# Fitting a minibinder to an arginine-rich surface of FMN reductase

An arginine stands out on one helix of our target, FMN reductase from Burkholderiales. In the starting model it does double duty, lying against a binder tyrosine while hydrogen bonding to the binder's backbone. All structures and binding effects described here come from computation, with nothing measured at the bench.

Target sequence: MALRIVGFSGNLARPSRTRTLVQAVLDTASARGLGQTAIFDLIDAGATFGQTSERAKAHPEVEAILDAIQKADALVVGTAVYKGAYTGLFKHLFDLFDMTALARKPVIVTATGAAPHHASVIDYHLRPLFLFFDCSVATRGLYALQPDFESPERLVPAFQARIDRTVDELAQMLQPARSAS

Starting minibinder, 92 residues: SRELLEFIYSLDTRELEYLERGLAEYARRHRVPLKNPSAAESGGLSYDDMIRVMEEIMRRNGLSPEEFARRVVEALSKGSEEAMLEFIRRLR

Predicted complex (target, then binder):
Amino acid sequence: MALRIVGFSGNLARPSRTRTLVQAVLDTASARGLGQTAIFDLIDAGATFGQTSERAKAHPEVEAILDAIQKADALVVGTAVYKGAYTGLFKHLFDLFDMTALARKPVIVTATGAAPHHASVIDYHLRPLFLFFDCSVATRGLYALQPDFESPERLVPAFQARIDRTVDELAQMLQPARSAS
Amino acid sequence: SRELLEFIYSLDTRELEYLERGLAEYARRHRVPLKNPSAAESGGLSYDDMIRVMEEIMRRNGLSPEEFARRVVEALSKGSEEAMLEFIRRLR
Repeated sequence: MALRIVGFSGNLARPSRTRTLVQAVLDTASARGLGQTAIFDLIDAGATFGQTSERAKAHPEVEAILDAIQKADALVVGTAVYKGAYTGLFKHLFDLFDMTALARKPVIVTATGAAPHHASVIDYHLRPLFLFFDCSVATRGLYALQPDFESPERLVPAFQARIDRTVDELAQMLQPARSAS
Repeated sequence: SRELLEFIYSLDTRELEYLERGLAEYARRHRVPLKNPSAAESGGLSYDDMIRVMEEIMRRNGLSPEEFARRVVEALSKGSEEAMLEFIRRLR
């Protein structure tokens, strides 16, 4: 059966550079035959998302995203950097999961921002969040600046080299354990 | 230069962050002319300013782009910001 690789981008509007980055990682994984892909953002979560305090009360739109993420074989997440961190609504989605819901899940963390020094969001905010969930977090996170985009919908070709290395790491993470005889 | 920009894109996010911090320190120490001079003080050099600093390093130390890149990669292989800063601090 094909693996499922789910992207989640914390954007509230389209077009979104953050969504473009997440989609580019998914497209690269799909081109490598790693699995079937789907992407969600906070527009897909609908108008009730911000008021949703418990998963049990989530609107079906919100629950569908949470279920897709939880059932995925791998996750690619992306957030804009707001105030030096992930966005509040990005974090809010993950607050709806039980502590064990994402255990051992392979995760690629990505972010977009205006300032080069906010690349630290990868290791100081995103990685610790997913390590709390006991995820298997790829060492090669991706941070993209405005000059890394030709347009909101298109990364510069040179950025692909970083995506390729991150997807190579994902491929390694998705390999079945070798049987010992 | 195109070679140095390609080198920047050959680095992972964490590696690039370490190099940028080292280049910012070098630029402050040697007062390297930058497009955005405040970035050397606060961190966050643009790619253009990173290239300016790398070119100044190469000029002052008599290094080709290939020689400079090899030394940077060697420092990065040690896996710490401190190793990069030590490498940068030894440069003229």

That arginine is target Arg162, and Arg165 and Arg140 join it at the site. Each candidate below makes one replacement in the incumbent, the best binder so far.

## The first two helices and their connecting loop

What happens if Glu25Asp shortens an acidic side chain in the binder's second helix? It is predicted to be tolerated, with no clear change, and the starting design remains the incumbent. Neither acid makes a lasting contact with the target. Elsewhere, binder Glu17 stops resting against target Ser120, at no evident cost.

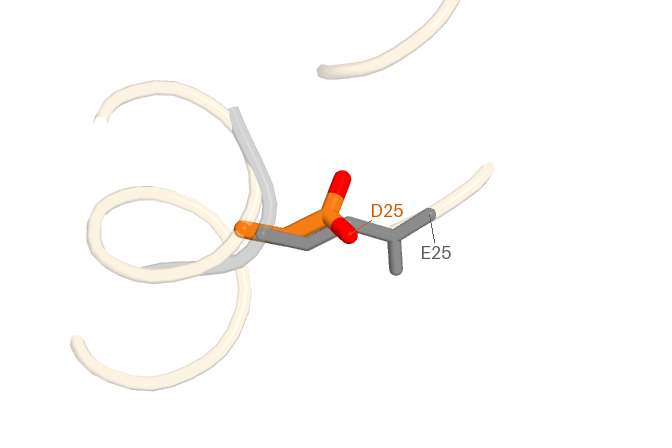
Glu25Asp is shown with the old side chain gray and the new one orange; target residues, blue in close-ups, are too distant to appear here. Only one of the repeated predictions is pictured each time, with dashes for its possible hydrogen bonds; the discussion ignores those that don't recur across predictions.

How does Leu11Trp fare in the loop between these helices? It is expected to reduce affinity sharply. Leu11 hydrogen bonds to target Arg162 through its backbone, whereas the tryptophan candidate has no reliable placement on the target. Tryptophan has the same backbone atoms, so its bulk may disturb the loop that presents them.

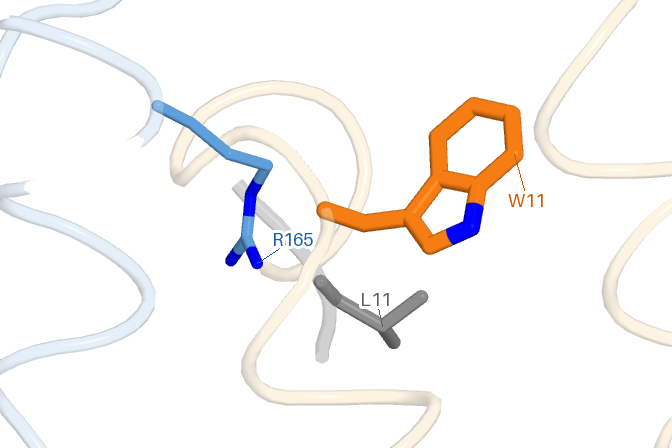
Leu11Trp is overlaid on the incumbent's pose beside target Arg165.

What does Tyr9Gly do in the first helix? The replacement is predicted to be severely damaging. Tyr9 hydrogen bonds to target Asp148, nestles against Ala158, Phe159 and Arg162, and reaches Arg165 through its backbone. With glycine the binding arrangement becomes uncertain, plausibly because both ring and hydroxyl are gone.

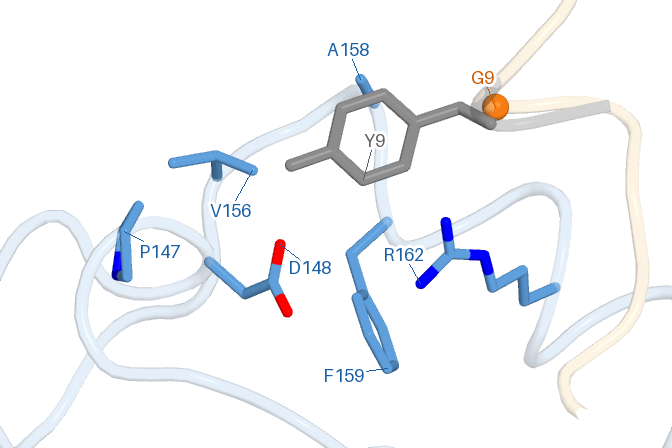
Tyr9Gly is laid onto the incumbent's pose among target Asp148, Ala158, Phe159 and Arg162.

And if Leu11Gly removes a side chain from the loop? We expect that to reduce affinity greatly. No dependable complex emerges, so we cannot follow the backbone bond to target Arg162. Since both a larger and a smaller residue fare badly, leucine may be the size that holds this loop in shape.

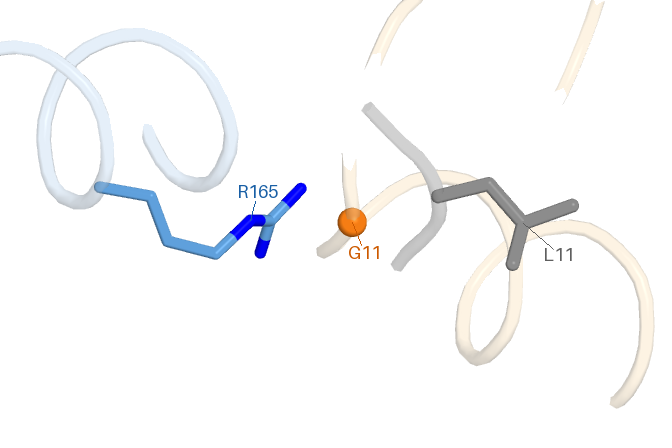
Leu11Gly appears on the incumbent's pose with target Arg165.

Does a larger aromatic ring, Tyr9Trp, suit the first helix? It is predicted to be damaging, though less so than glycine. The candidate's position on the target is unresolved. Tryptophan may retain some of tyrosine's packing, but it lacks the hydroxyl that meets target Asp148.

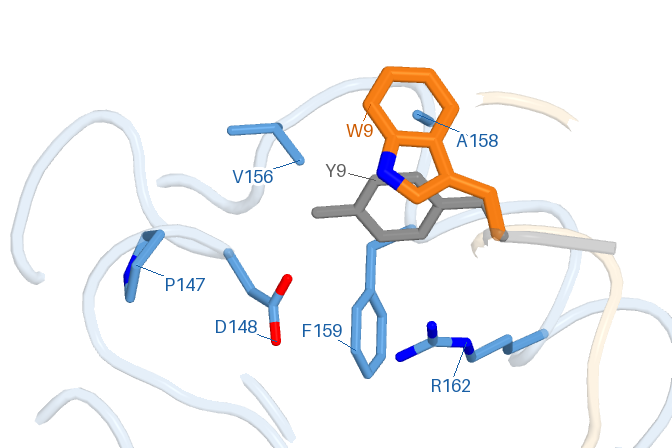
Tyr9Trp is superimposed on the incumbent's pose near target Asp148, Phe159 and Arg162.

What follows when Glu17Asn puts a shorter, neutral side chain in the second helix? This is expected to enhance affinity, and the candidate becomes the incumbent. Glu17 lay against target Ser120, while Asn17 has no persistent partner at this stage. Meanwhile, the backbone of binder Gly43 gains a hydrogen bond to target His117. The binder may settle differently, but the local contacts do not explain the gain.

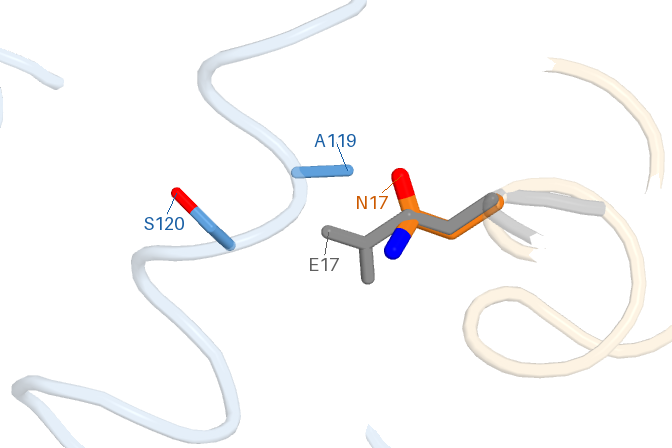
Glu17Asn is shown with target Ala119 and Ser120.

## The surface around target Asp148, Asp123 and the arginines

With Asn17 carried forward, how does Tyr9Pro fare? It is predicted to be very damaging. The incumbent's tyrosine keeps its earlier contacts and also leans on target Asp148 and Val156, whereas the proline candidate cannot be placed with confidence. Proline offers neither aromatic ring nor hydroxyl, and it may also distort the helix.

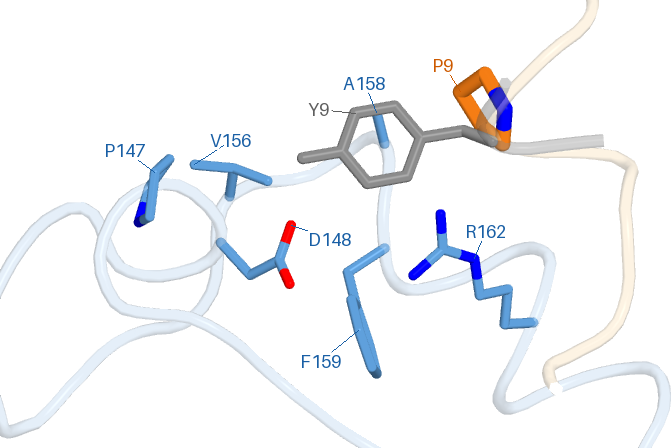
Tyr9Pro is overlaid on the incumbent's pose near target Asp148, Val156, Phe159 and Arg162.

What does Leu11Trp do in this background? Again it is expected to reduce affinity steeply. Leucine's backbone bond to target Arg162 gives way to an uncertain complex, suggesting that Asn17 does nothing to make room in the loop.

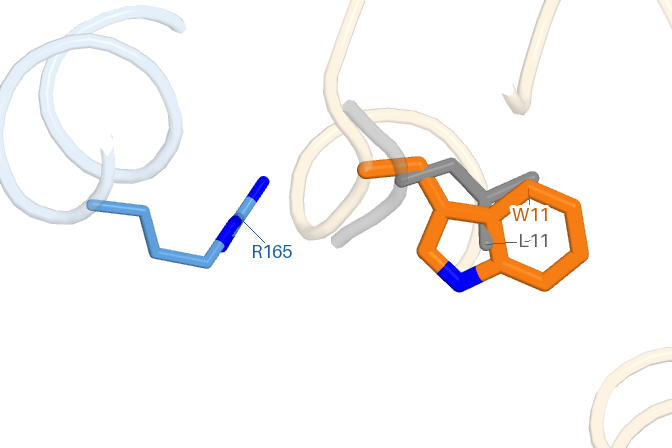
Leu11Trp is laid onto the Asn17 design's pose beside target Arg165.

Suppose Tyr9Phe removes only the hydroxyl: what would you expect? Even this is predicted to be severely damaging, and no convincing pose remains. Phenylalanine could in principle pack as tyrosine does, but it cannot donate the hydrogen bond to target Asp148. All four replacements at this position lack the hydroxyl, which points to that bond as important.

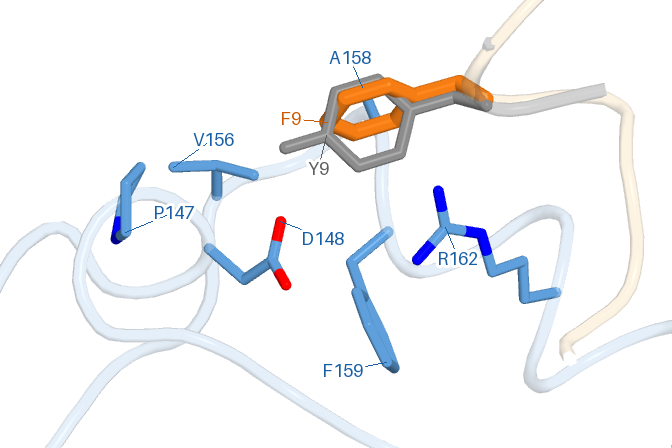
Tyr9Phe sits on the incumbent's pose with target Asp148, Phe159 and Arg162.

How does a neutral amide serve in the second helix, with Arg14Gln? It is expected to reduce affinity markedly. Binder Arg14 forms a salt bridge with target Asp123 and a hydrogen bond to the backbone of Thr139, although it lies near the target's positive Arg127. Glutamine leaves the docking in doubt, so those attractions probably outweigh the repulsion.

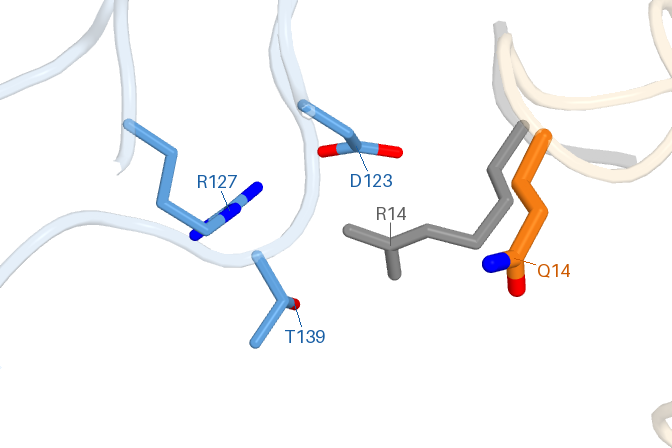
Arg14Gln is shown with target Asp123, Arg127 and Thr139.

What if Asp12Trp trades the loop's acid for an aromatic ring? The exchange is predicted to be highly damaging. Asp12 rests against target Arg140 and forms salt bridges with both Arg140 and Arg165. The tryptophan candidate finds no settled position, perhaps because it removes that complementary charge, adds bulk, or both.

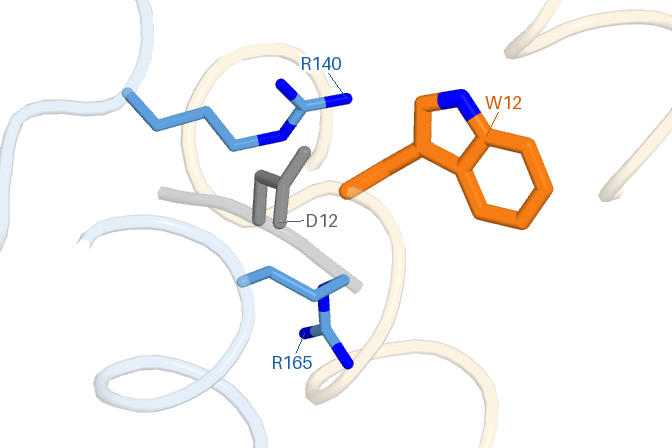
Asp12Trp is superimposed on the incumbent's pose with target Arg140 and Arg165.

Back in the first helix, what comes of Ile8Met? It is predicted to be advantageous, and Met8 joins Asn17 in the incumbent. Isoleucine and methionine make the same backbone hydrogen bond to target Arg162. Binder Gly43 loses its earlier bond to target His117, though the two are now linked main chain to main chain. These contacts leave the gain unexplained; unbranched methionine may simply sit more comfortably in a helix.

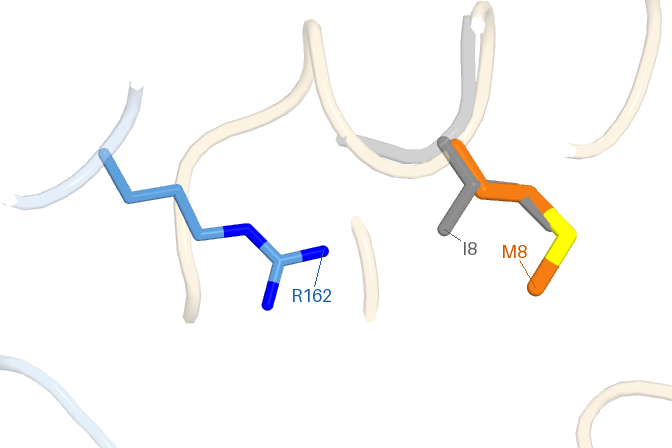
Ile8Met is shown beside target Arg162.

Can histidine stand in for arginine, as in Arg14His? The replacement is expected to reduce affinity greatly. Arg14 paired with target Asp123 near Arg127, but His14 holds no consistent contact, and the main-chain bond between binder Gly43 and target His117 also disappears. Histidine is shorter and mostly uncharged, so this result, like glutamine's, suggests a need for positive charge with reach.

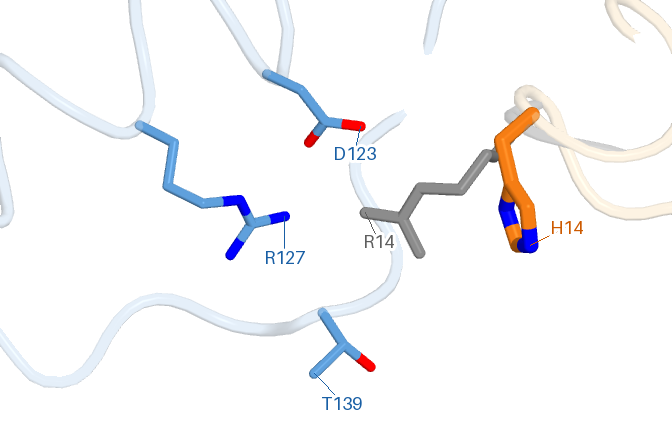
Arg14His appears with target Asp123, Arg127 and Thr139.

With Met8 nearby, how does Leu11Trp behave? It is still predicted to be severely damaging. The incumbent retains leucine's backbone bond to target Arg162, while the candidate yields no trustworthy pose. The same answer in three backgrounds suggests a constraint within the loop itself.

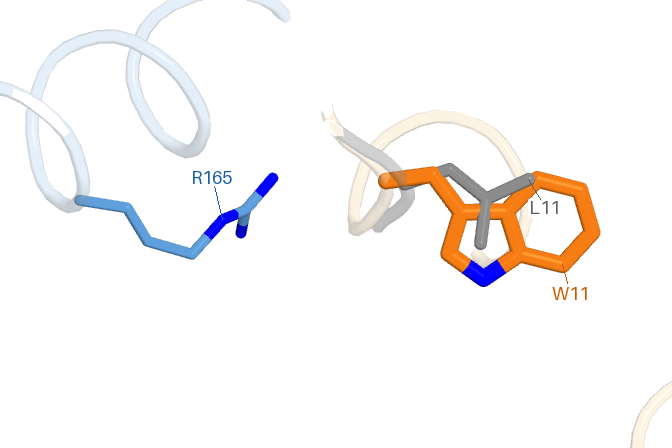
Leu11Trp is overlaid on the Met8 design's pose beside target Arg165.

## The edge around target His117

What does a hydrophobic residue do farther along the second helix, with Glu20Val? It is expected to reduce affinity sharply. Glu20 hydrogen bonds to target His117, which valine's side chain cannot do, and the candidate's orientation is uncertain. Both the missing bond and valine's weaker preference for helices could contribute.

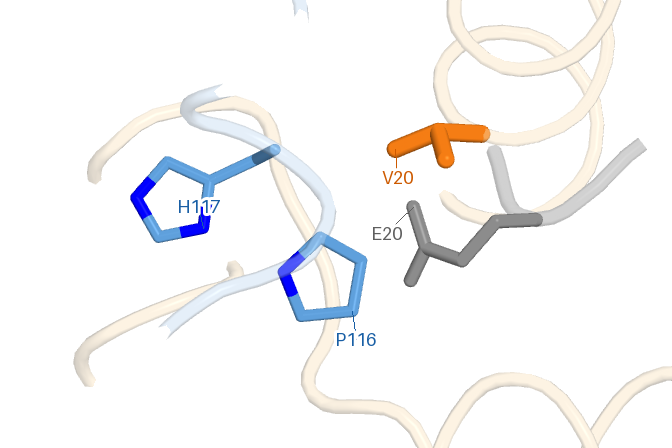
Glu20Val is laid onto the incumbent's pose with target Pro116 and His117.

And what of Gly43Asp, which adds a side chain in the third helix? It is predicted to be advantageous, and this candidate becomes the incumbent. Asp43 keeps glycine's main-chain hydrogen bond with target His117 and adds packing against Ala115. That contact, or a steadier helix, may account for the gain. No salt bridge appears, so we have no direct reason to credit the charge.

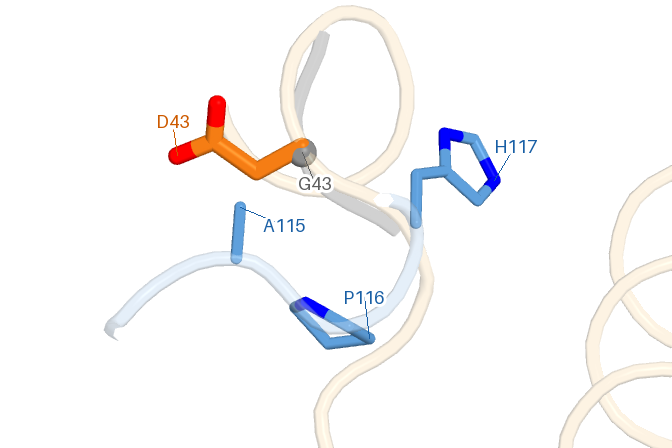
Gly43Asp is shown with target Ala115, Pro116 and His117.

## The interface as a whole

The best design in the series carries Ile8Met + Glu17Asn + Gly43Asp, which together are expected to enhance affinity greatly over the start.

Final sequence: SRELLEFMYSLDTRELNYLERGLAEYARRHRVPLKNPSAAESDGLSYDDMIRVMEEIMRRNGLSPEEFARRVVEALSKGSEEAMLEFIRRLR

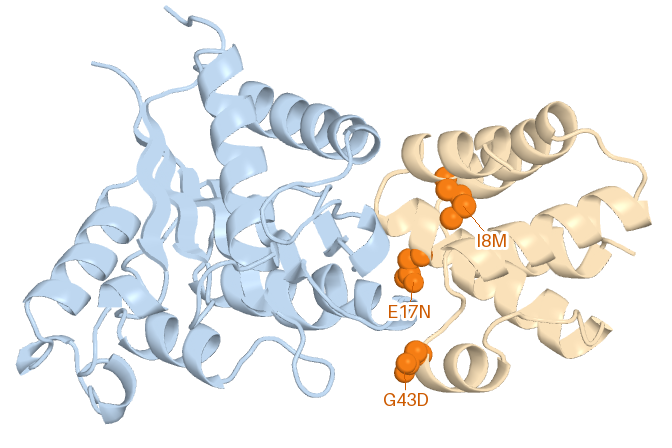
The final complex has the target in pale blue and the binder in pale orange, with side chains that differ from the start as orange spheres.

So what does this target want? The predictions favor tyrosine at binder position 9, with its hydroxyl on target Asp148 and its ring against Val156, Ala158, Phe159 and Arg162. They also favor matched charges: binder Asp12 for target Arg140 and Arg165, and binder Arg14 for target Asp123. Leucine at binder position 11 seems to support a stretch of backbone that bonds to target Arg162 and Arg165.

Binder Thr13 hydrogen bonds to the backbone of target Gly141 and Tyr143, and binder Tyr47 meets target Leu145, Pro147 and Asp148, though no candidate tests either position. Near target His117, the predictions favor a hydrogen-bonding side chain such as glutamate at binder position 20, and aspartate over glycine at 43. Binder Met8 and Asn17, the latter now touching target Ala119, are preferred for less obvious reasons.

On the same computed evidence, a binder should avoid giving up the Tyr9 hydroxyl, neutralizing Asp12 or Arg14, putting glycine or tryptophan at position 11, or trading Glu20 for valine.